# Designing a minibinder for an NTP transferase domain-containing protein

The target is an NTP transferase domain-containing protein from Omnitrophica bacterium.

Target sequence: MSKIIGAILCGGEGRTAGCHKAGLVQPNGLTIIENIYNAIDTFCQETVLVGHAQDVPDSLGHLKNVPDNYSHCGPMGALEAILNSDLGDLYMIAPCQEYAADPRIYDLLLMHEKEAPLVVRQAGQTFPLLGLFPANLRTLATQHIAYDTLELNSFLQISGAGRLDLPLPATGGEPVPERSRNLNV

Starting binder: MSWSDYFSYVLIVFYEDGTKVEFSLSEKVAQAALKDIEKGRPFKFNLDIDPNKKIKKAEVKEKEKQ

The predicted pose of the binder on its target:
């Protein structure tokens, strides 16, 4: 069984990145980052924070933090850092966003672990920071940094990452709030 | 498609007011949530559980095949 490490990408280069919203309280009384942690950690041997997260609640103050190895490389820098961390064989990666707080996403990714690398897709939109990434991509990630190829879509294409389709938002039965936002920068 | 197309189990949460909510989940997630409820621990998942309602009980059942 592969050693699966959860990684919450909370360190943006800008203060308006998702990490400044990590402390916002959701209807269940927990912060966004706490909800993501609870969802992803269920499926992982350990969960860590990547980058410089602000407003991390005390309940998560004990988590390891993996800093970026290269400054000013955006989300590609965070991917490079976790893939080169030597923490595990497989990385379950999530951005610090409300849409990443559903445990069913990680449950489904784990059911398809043999198809990794995988990222999720919903309503035709790919979420390149929400997925399952094998450790063997570490060299490719560092090469993307070294050649200043920082676009996540290029990394996904060259790595051969598949797409795991999520259910469409808010249909049938009881409505589910669809507050997901994709911050593809 | 829906979450029910992916998962074979249902977590059923009964509230003390007589209402209920159901979630299609894997067995692992459903049993973990049931364990939290039975031990009186806070429900840790950000599922659509009403935080203003008291939970009476919960059950996990496997869906019938087909």
């Amino acid at each position: 069984m592969s050693k699966i490490i959860g990684a919450i990408l909370c360190g943006g280069e800008g203060r308006t990145a998702g990490c400044h919203k990590a402390g916002l309280v959701q209807p269940n009384g927990l912060t966004i980052i706490e909800n993501i942690y609870n969802a992803i950690d269920t499926f992982c041997q350990e969960t860590v924070l990547v980058g410089h997260a602000q407003d991390v609640p005390d309940s998560l103050g004990h988590l390891k933090n993996v800093p970026d190895n290269y400054s000013h490389c955006g989300p590609m820098g965070a991917l490079e850092a976790i893939l080169n961390s030597d923490l595990g064989d497989l990385y379950m990666i999530a951005p610090c966003q409300e849409y990443a707080a559903d445990p069913r996403i990680y449950d489904l990714l784990l059911m398809h672990e043999k198809e990794a690398p995988l990222v999720v897709r919903q309503a035709g939109q790919t979420f390149p920071l929400l997925g399952l990434f094998p450790a063997n991509l570490r060299t490719l990630a560092t090469q993307h940094i070294a050649y200043d190829t920082l676009e996540l879509n290029s990394f996904l294409q060259i790595s051969g990452a598949g797409r795991l389709d999520l259910p469409l938002p808010a249909t049938g039965g009881e409505p589910v709030p669809e507050r997901s936002r994709n911050l593809n920068v | 498609m829906s979450w029910s197309d992916y998962f074979s189990y249902v977590l059923i949460v009964f509230y003390e007011d007589g209402t209920k909510v159901e979630f299609s989940l894997s067995e692992k997630v459903a049993q973990a949530a049931l364990k939290d409820i039975e031990k009186g621990r806070p429900f840790k998942f950000n599922l659509d559980i009403d935080p203003n309602k008291k939970i009476k009980k919960a059950e996990v059942k496997e869906k019938e095949k087909q």

All structures and outcomes here are computed predictions, not laboratory measurements.

## 1. What happens with F to Q at position 7, S to D at 24 and D to N at 48?

The binder's F7 rests on target R104, D107 and M111, its S24 grazes R104, and its D48 has no stable contact. The design is predicted to bind worse, so the starting binder remains the current lead. No reliable pose emerges. Losing the aromatic ring may matter, but the three effects cannot be separated.

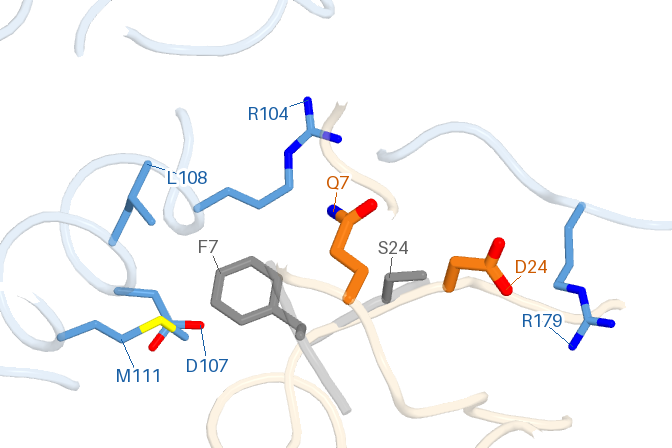
Binder mutations F to Q at 7 and S to D at 24 near target R104, D107 and M111, with old side chains gray, new ones orange and target residues blue. Throughout, dashed lines are the polar contacts of just the one model drawn; a bond that most other predictions lack is treated as absent in the text.

## 2. What about L to F at position 25, F to Y at 45 and N to Q at 46?

The binder's strand residue L25 touches target R104. In a binder loop, F45 meets target A39 and P103, and N46 meets target N35. The modelled interface improves, and all three mutations are kept.

Those contacts persist, while Y45 also touches target N38 and hydrogen-bonds to T42. Tyrosine plausibly suits this partly polar patch by adding a hydroxyl to the ring, although the other mutations may contribute.

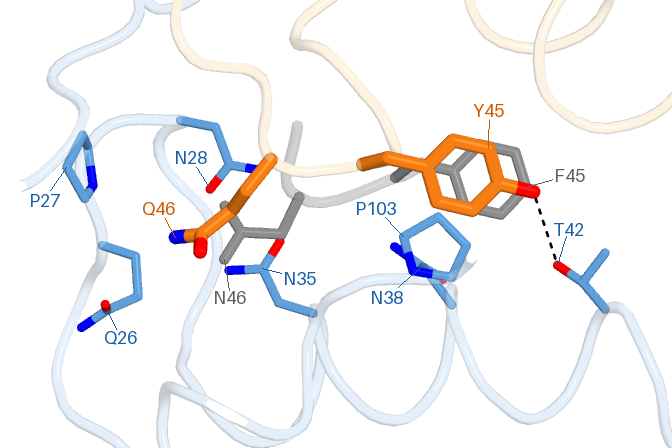
F to Y at 45 and N to Q at 46, with target N35, N38, T42 and P103.

## 3. How do F to Y at position 7 and D to E at 48 fare?

Binder F7 lies against target R104, D107 and M111, while binder D48 brushes target T171. The pair is predicted to diminish binding sharply and is dropped. Both changes are chemically modest, and without a dependable pose the cause stays open.

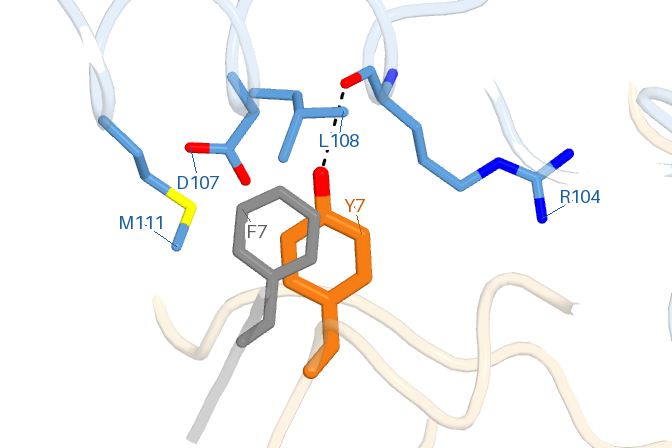
F to Y at 7, with target R104, D107, L108 and M111.

## 4. What does K to W at position 54 do?

K54, in a binder loop, has no lasting contact with the target. The mutation is expected to reduce affinity, and the current lead stands. Tryptophan finds no steady partner either. The pose shifts, but the contacts do not explain the loss.

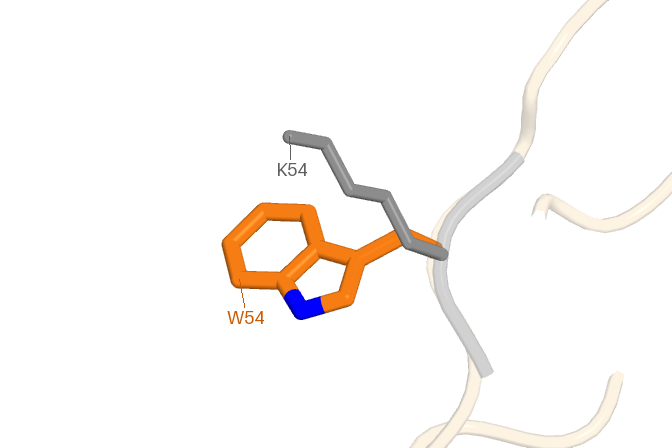
K to W at 54, with the old binder laid onto the new pose and no target residue nearby.

## 5. What follows from W to Y at position 3?

The binder's loop residue W3 sits against target R104 and P167. This design is predicted to bind worse and is set aside. Y3 keeps both partners, and in a shifted pose both it and binder F7 reach target L108. Tryptophan's broader ring may fit better, even with fewer neighbors.

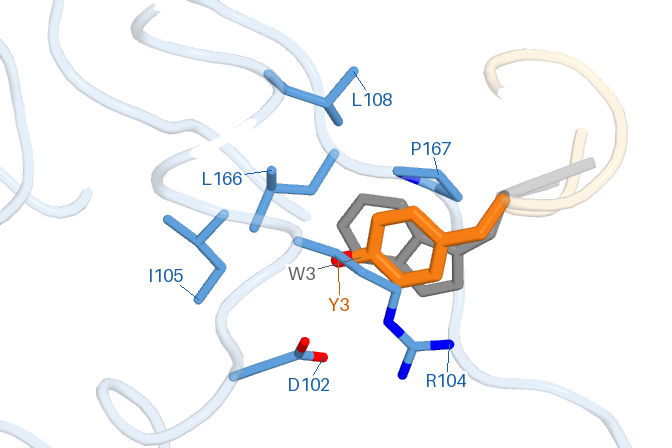
W to Y at 3, with target R104, L108 and P167.

## 6. What comes of M to F at position 1, F to D at 25 and K to E at 28?

Binder M1 skims target P167, and binder F25 leans on target R104. K28, in the binder's helix, touches target T42 and hydrogen-bonds to its backbone. Predicted binding falls steeply, so none is kept. The pose is uncertain, but the acidic replacements remove a packing ring and a hydrogen-bond donor, either of which could matter.

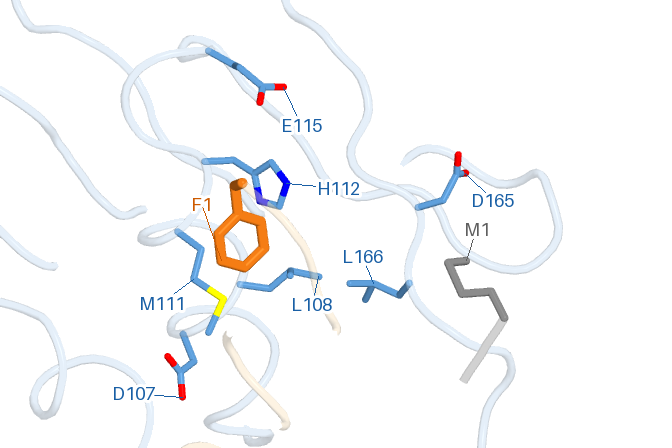
M to F at 1, laid onto the earlier pose, with target L108, M111 and D165.

## 7. How does Y to P at position 45 play out?

Binder Y45 contacts target N38, A39 and P103 and hydrogen-bonds to T42. The modelled interface deteriorates greatly, and tyrosine stays. The variant cannot be placed reliably. Proline lacks the aromatic ring and hydroxyl and restricts the backbone, so the loop probably loses an anchor.

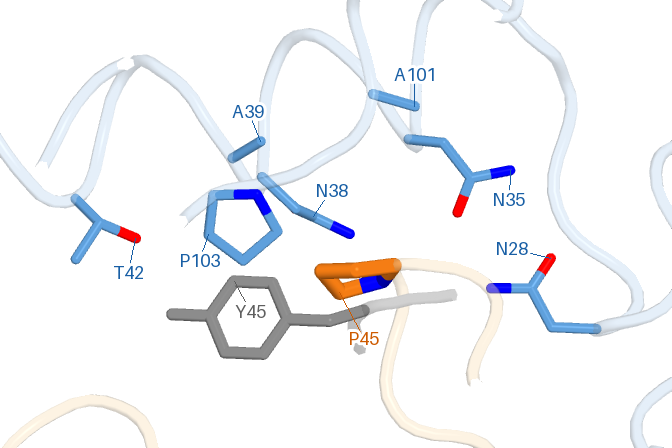
Y to P at 45, laid onto the earlier pose, with target N38, A39, T42 and P103.

## 8. What is the effect of Q to E at position 46?

Binder Q46 rests on target N35. The mutation is predicted to diminish binding and is not adopted. E46 touches target Q26 and N28 as well as N35. Glutamate has nearly glutamine's shape, but it is charged and its side chain cannot donate a hydrogen bond, which may suit these neutral amides less well.

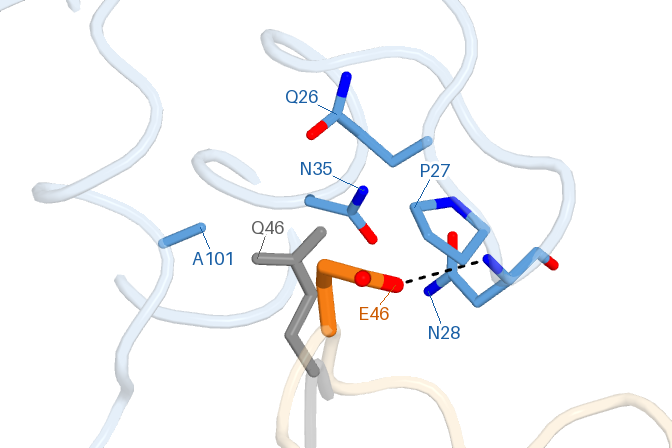
Q to E at 46, with target Q26, N28 and N35.

## 9. What about W to E at position 3, K to A at 44 and Q to G at 46?

Binder W3 touches target R104 and P167, and binder Q46 touches target N35. Binder K44 lies against target N38 and hydrogen-bonds to it through its own backbone. The design is predicted to bind far worse and is discarded. It yields no trustworthy pose, perhaps because two contact loops lose packing surface at once.

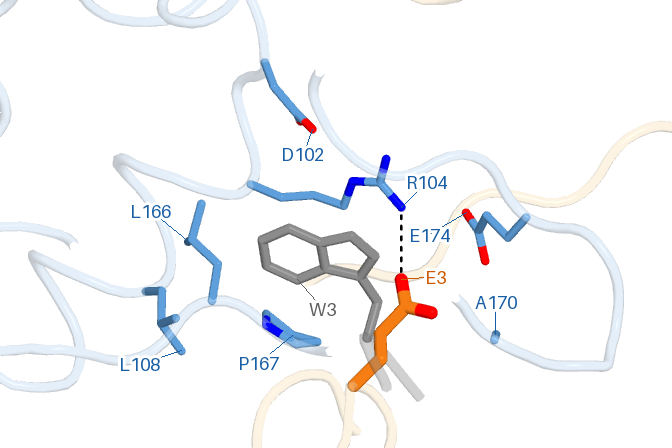
W to E at 3, with target R104, L108 and P167.

## 10. What happens with P to V at position 42 and F to P at 43?

In this binder loop, P42 only grazes target N28, while the backbone of F43 hydrogen-bonds to it. The pair is predicted to boost binding greatly and joins the current lead.

The pose shifts: V42 settles against N28, P43 just brushes it, and binder Q46 gains a hydrogen bond to target N35. Moving the proline along may shape the loop well enough to outweigh the lost backbone bond, though neither mutation is tested alone.

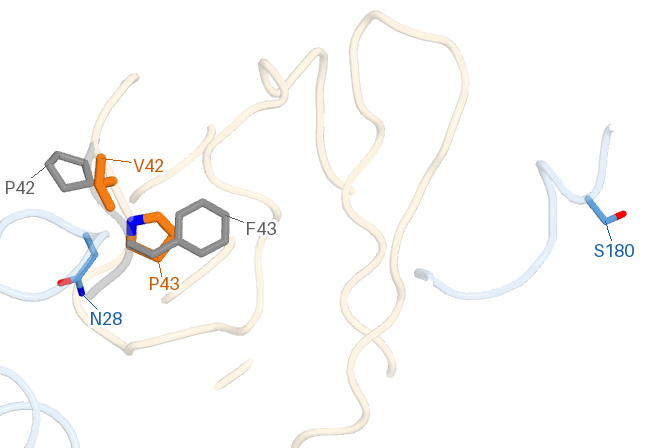
P to V at 42 and F to P at 43, with target N28 and S180.

## 11. How do F to R at position 7 and Q to F at 46 fare?

Binder F7 now contacts target R104 and D107, while binder Q46 touches target Q26 and N35, hydrogen-bonding to the latter. Expected affinity drops sharply, and the current lead is unchanged. No pose is dependable. Arginine might be repelled by R104, and phenylalanine cannot reproduce glutamine's polar interactions.

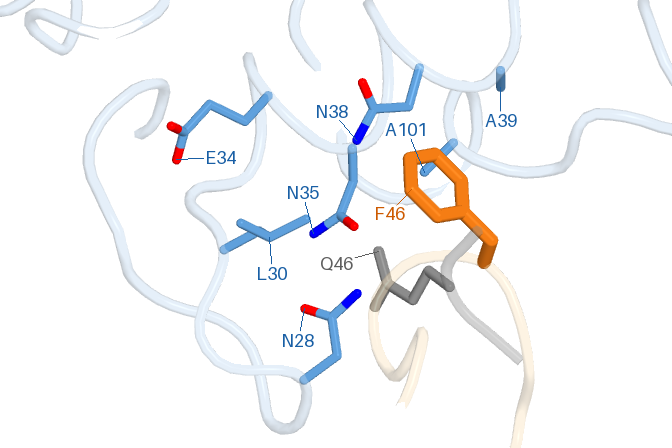
Q to F at 46, laid onto the earlier pose, with target N28, N35 and N38.

## 12. What does Q to H at position 46 do?

Binder Q46 sits against target Q26 and N35, with a hydrogen bond to N35. The design is predicted to bind much worse, so glutamine stays. Histidine's placement is uncertain, but its rigid ring may be unable to present polar atoms as a flexible amide does.

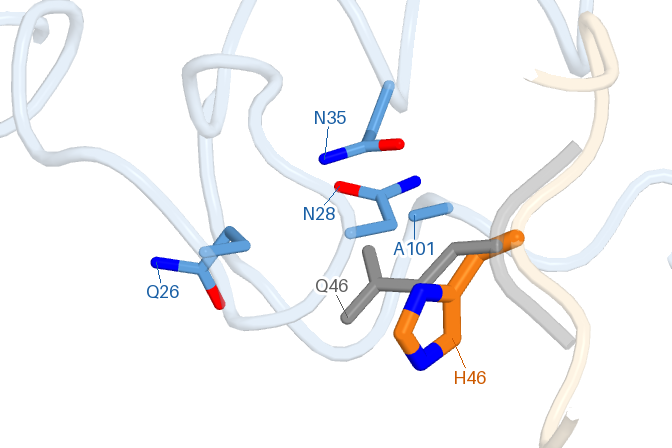
Q to H at 46, with target Q26, N28 and N35.

## 13. What follows from Q to K at position 31?

Q31, in the binder's helix, has no regular target partner. Predicted binding is about the same, and the mutation is not carried forward. Lysine makes no stable contact either, which probably explains the indifference.

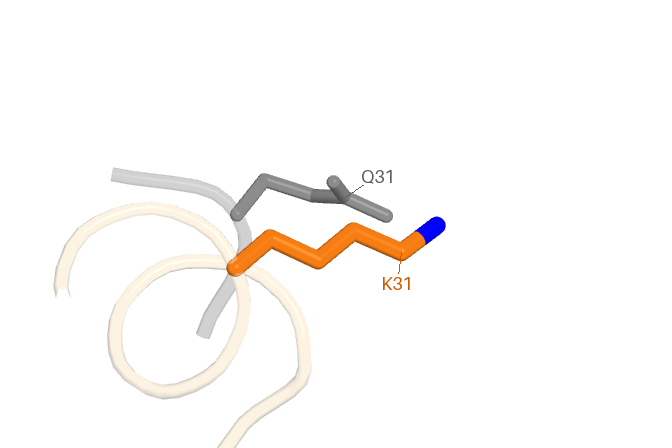
Q to K at 31, with no target residue close enough to draw.

## 14. What is the effect of F to H at position 23?

F23, on the binder's second strand, makes no persistent target contact. The mutation is expected to enhance affinity and enters the current lead. H23 also lacks a steady partner, the pose shifts, and binder Q46 loses its hydrogen bond to target N35. These contacts do not account for the gain, which may be indirect.

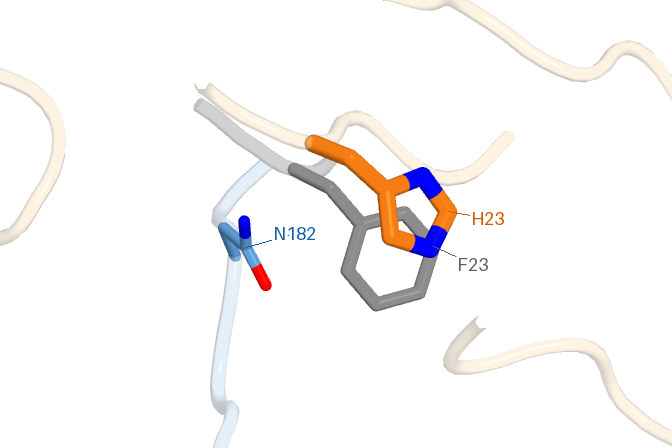
F to H at 23, with target N182.

## 15. What comes of V to T at position 21 and S to F at 24?

On that same binder strand, V21 has no stable target contact, while the backbone of S24 hydrogen-bonds to target R104. The modelled interface deteriorates severely, and both mutations are dropped. T21 remains without a partner, and F24 merely skims R104, without the bond. The bulky ring may displace the strand, though threonine could also disturb the fold.

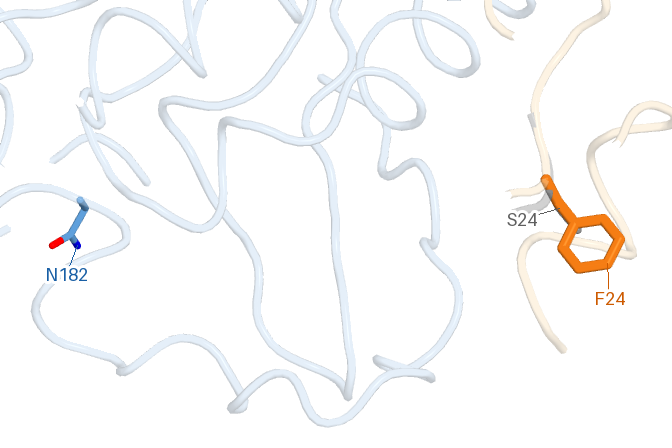
S to F at 24, with target N182.

## 16. How does D to E at position 48 play out alone?

The binder's loop residue D48 has no lasting target contact in the current lead. The design is predicted to bind far worse, so aspartate stays. E48 forms a salt bridge with target R104, and the pose shifts. The longer side chain may compete for an arginine that several binder residues already use. This mutation could also have contributed to the loss in design 3.

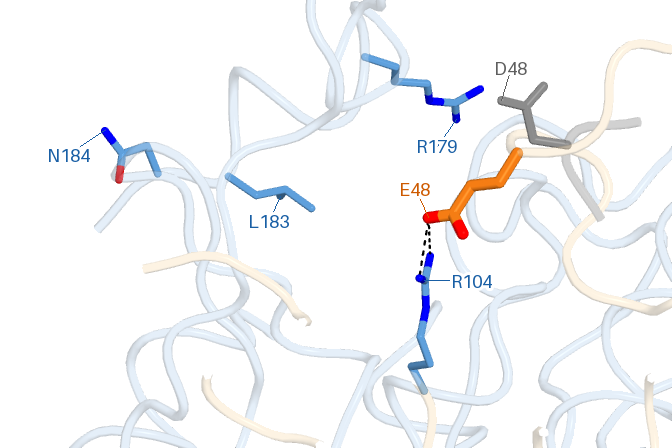
D to E at 48, with target R104, R179, L183 and N184.

## What does this target want from a binder?

Design 14 is the best overall and is predicted to bind far better than the start. It carries F to H at 23, L to F at 25, P to V at 42, F to P at 43, F to Y at 45 and N to Q at 46.

Final binder: MSWSDYFSYVLIVFYEDGTKVEHSFSEKVAQAALKDIEKGRVPKYQLDIDPNKKIKKAEVKEKEKQ

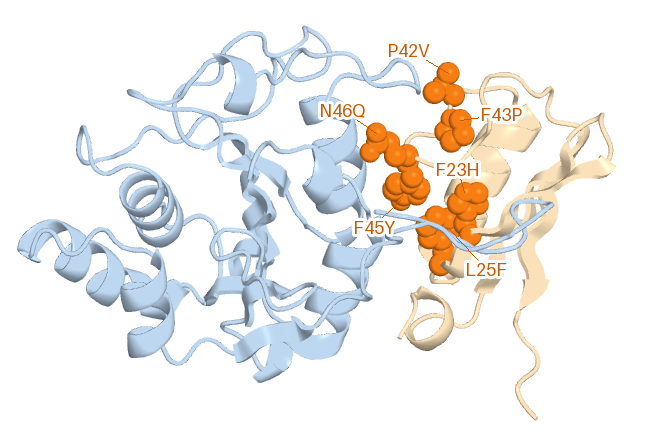
The final complex, with the target pale blue, the binder pale orange and side chains that differ from the start as orange spheres.

The predictions favor aromatic binder residues on and around target R104. W3, F7 and F25 all rest on it, while binder Y6 covers target L108 and P167 and hydrogen-bonds to the backbone of D165. Tryptophan is preferred over tyrosine at position 3, whereas the support for phenylalanine at 7 and 25 comes only from combined mutations. Hydrogen bonds also join the binder's S24 backbone to target R104, its S26 to target D107, and its K28 to the backbone of target T42.

Along target N35, N38 and T42, the predictions favor side chains that both pack and offer polar groups: tyrosine at binder position 45 and neutral, flexible glutamine at 46, beside K44 and its backbone bond. They also favor V42 with P43, and H23, possibly for their influence on the pose.

They argue against proline at 45, glutamate or histidine at 46, glutamate at 48 and tryptophan at 54. An added contact, even a salt bridge, does not guarantee better predicted binding.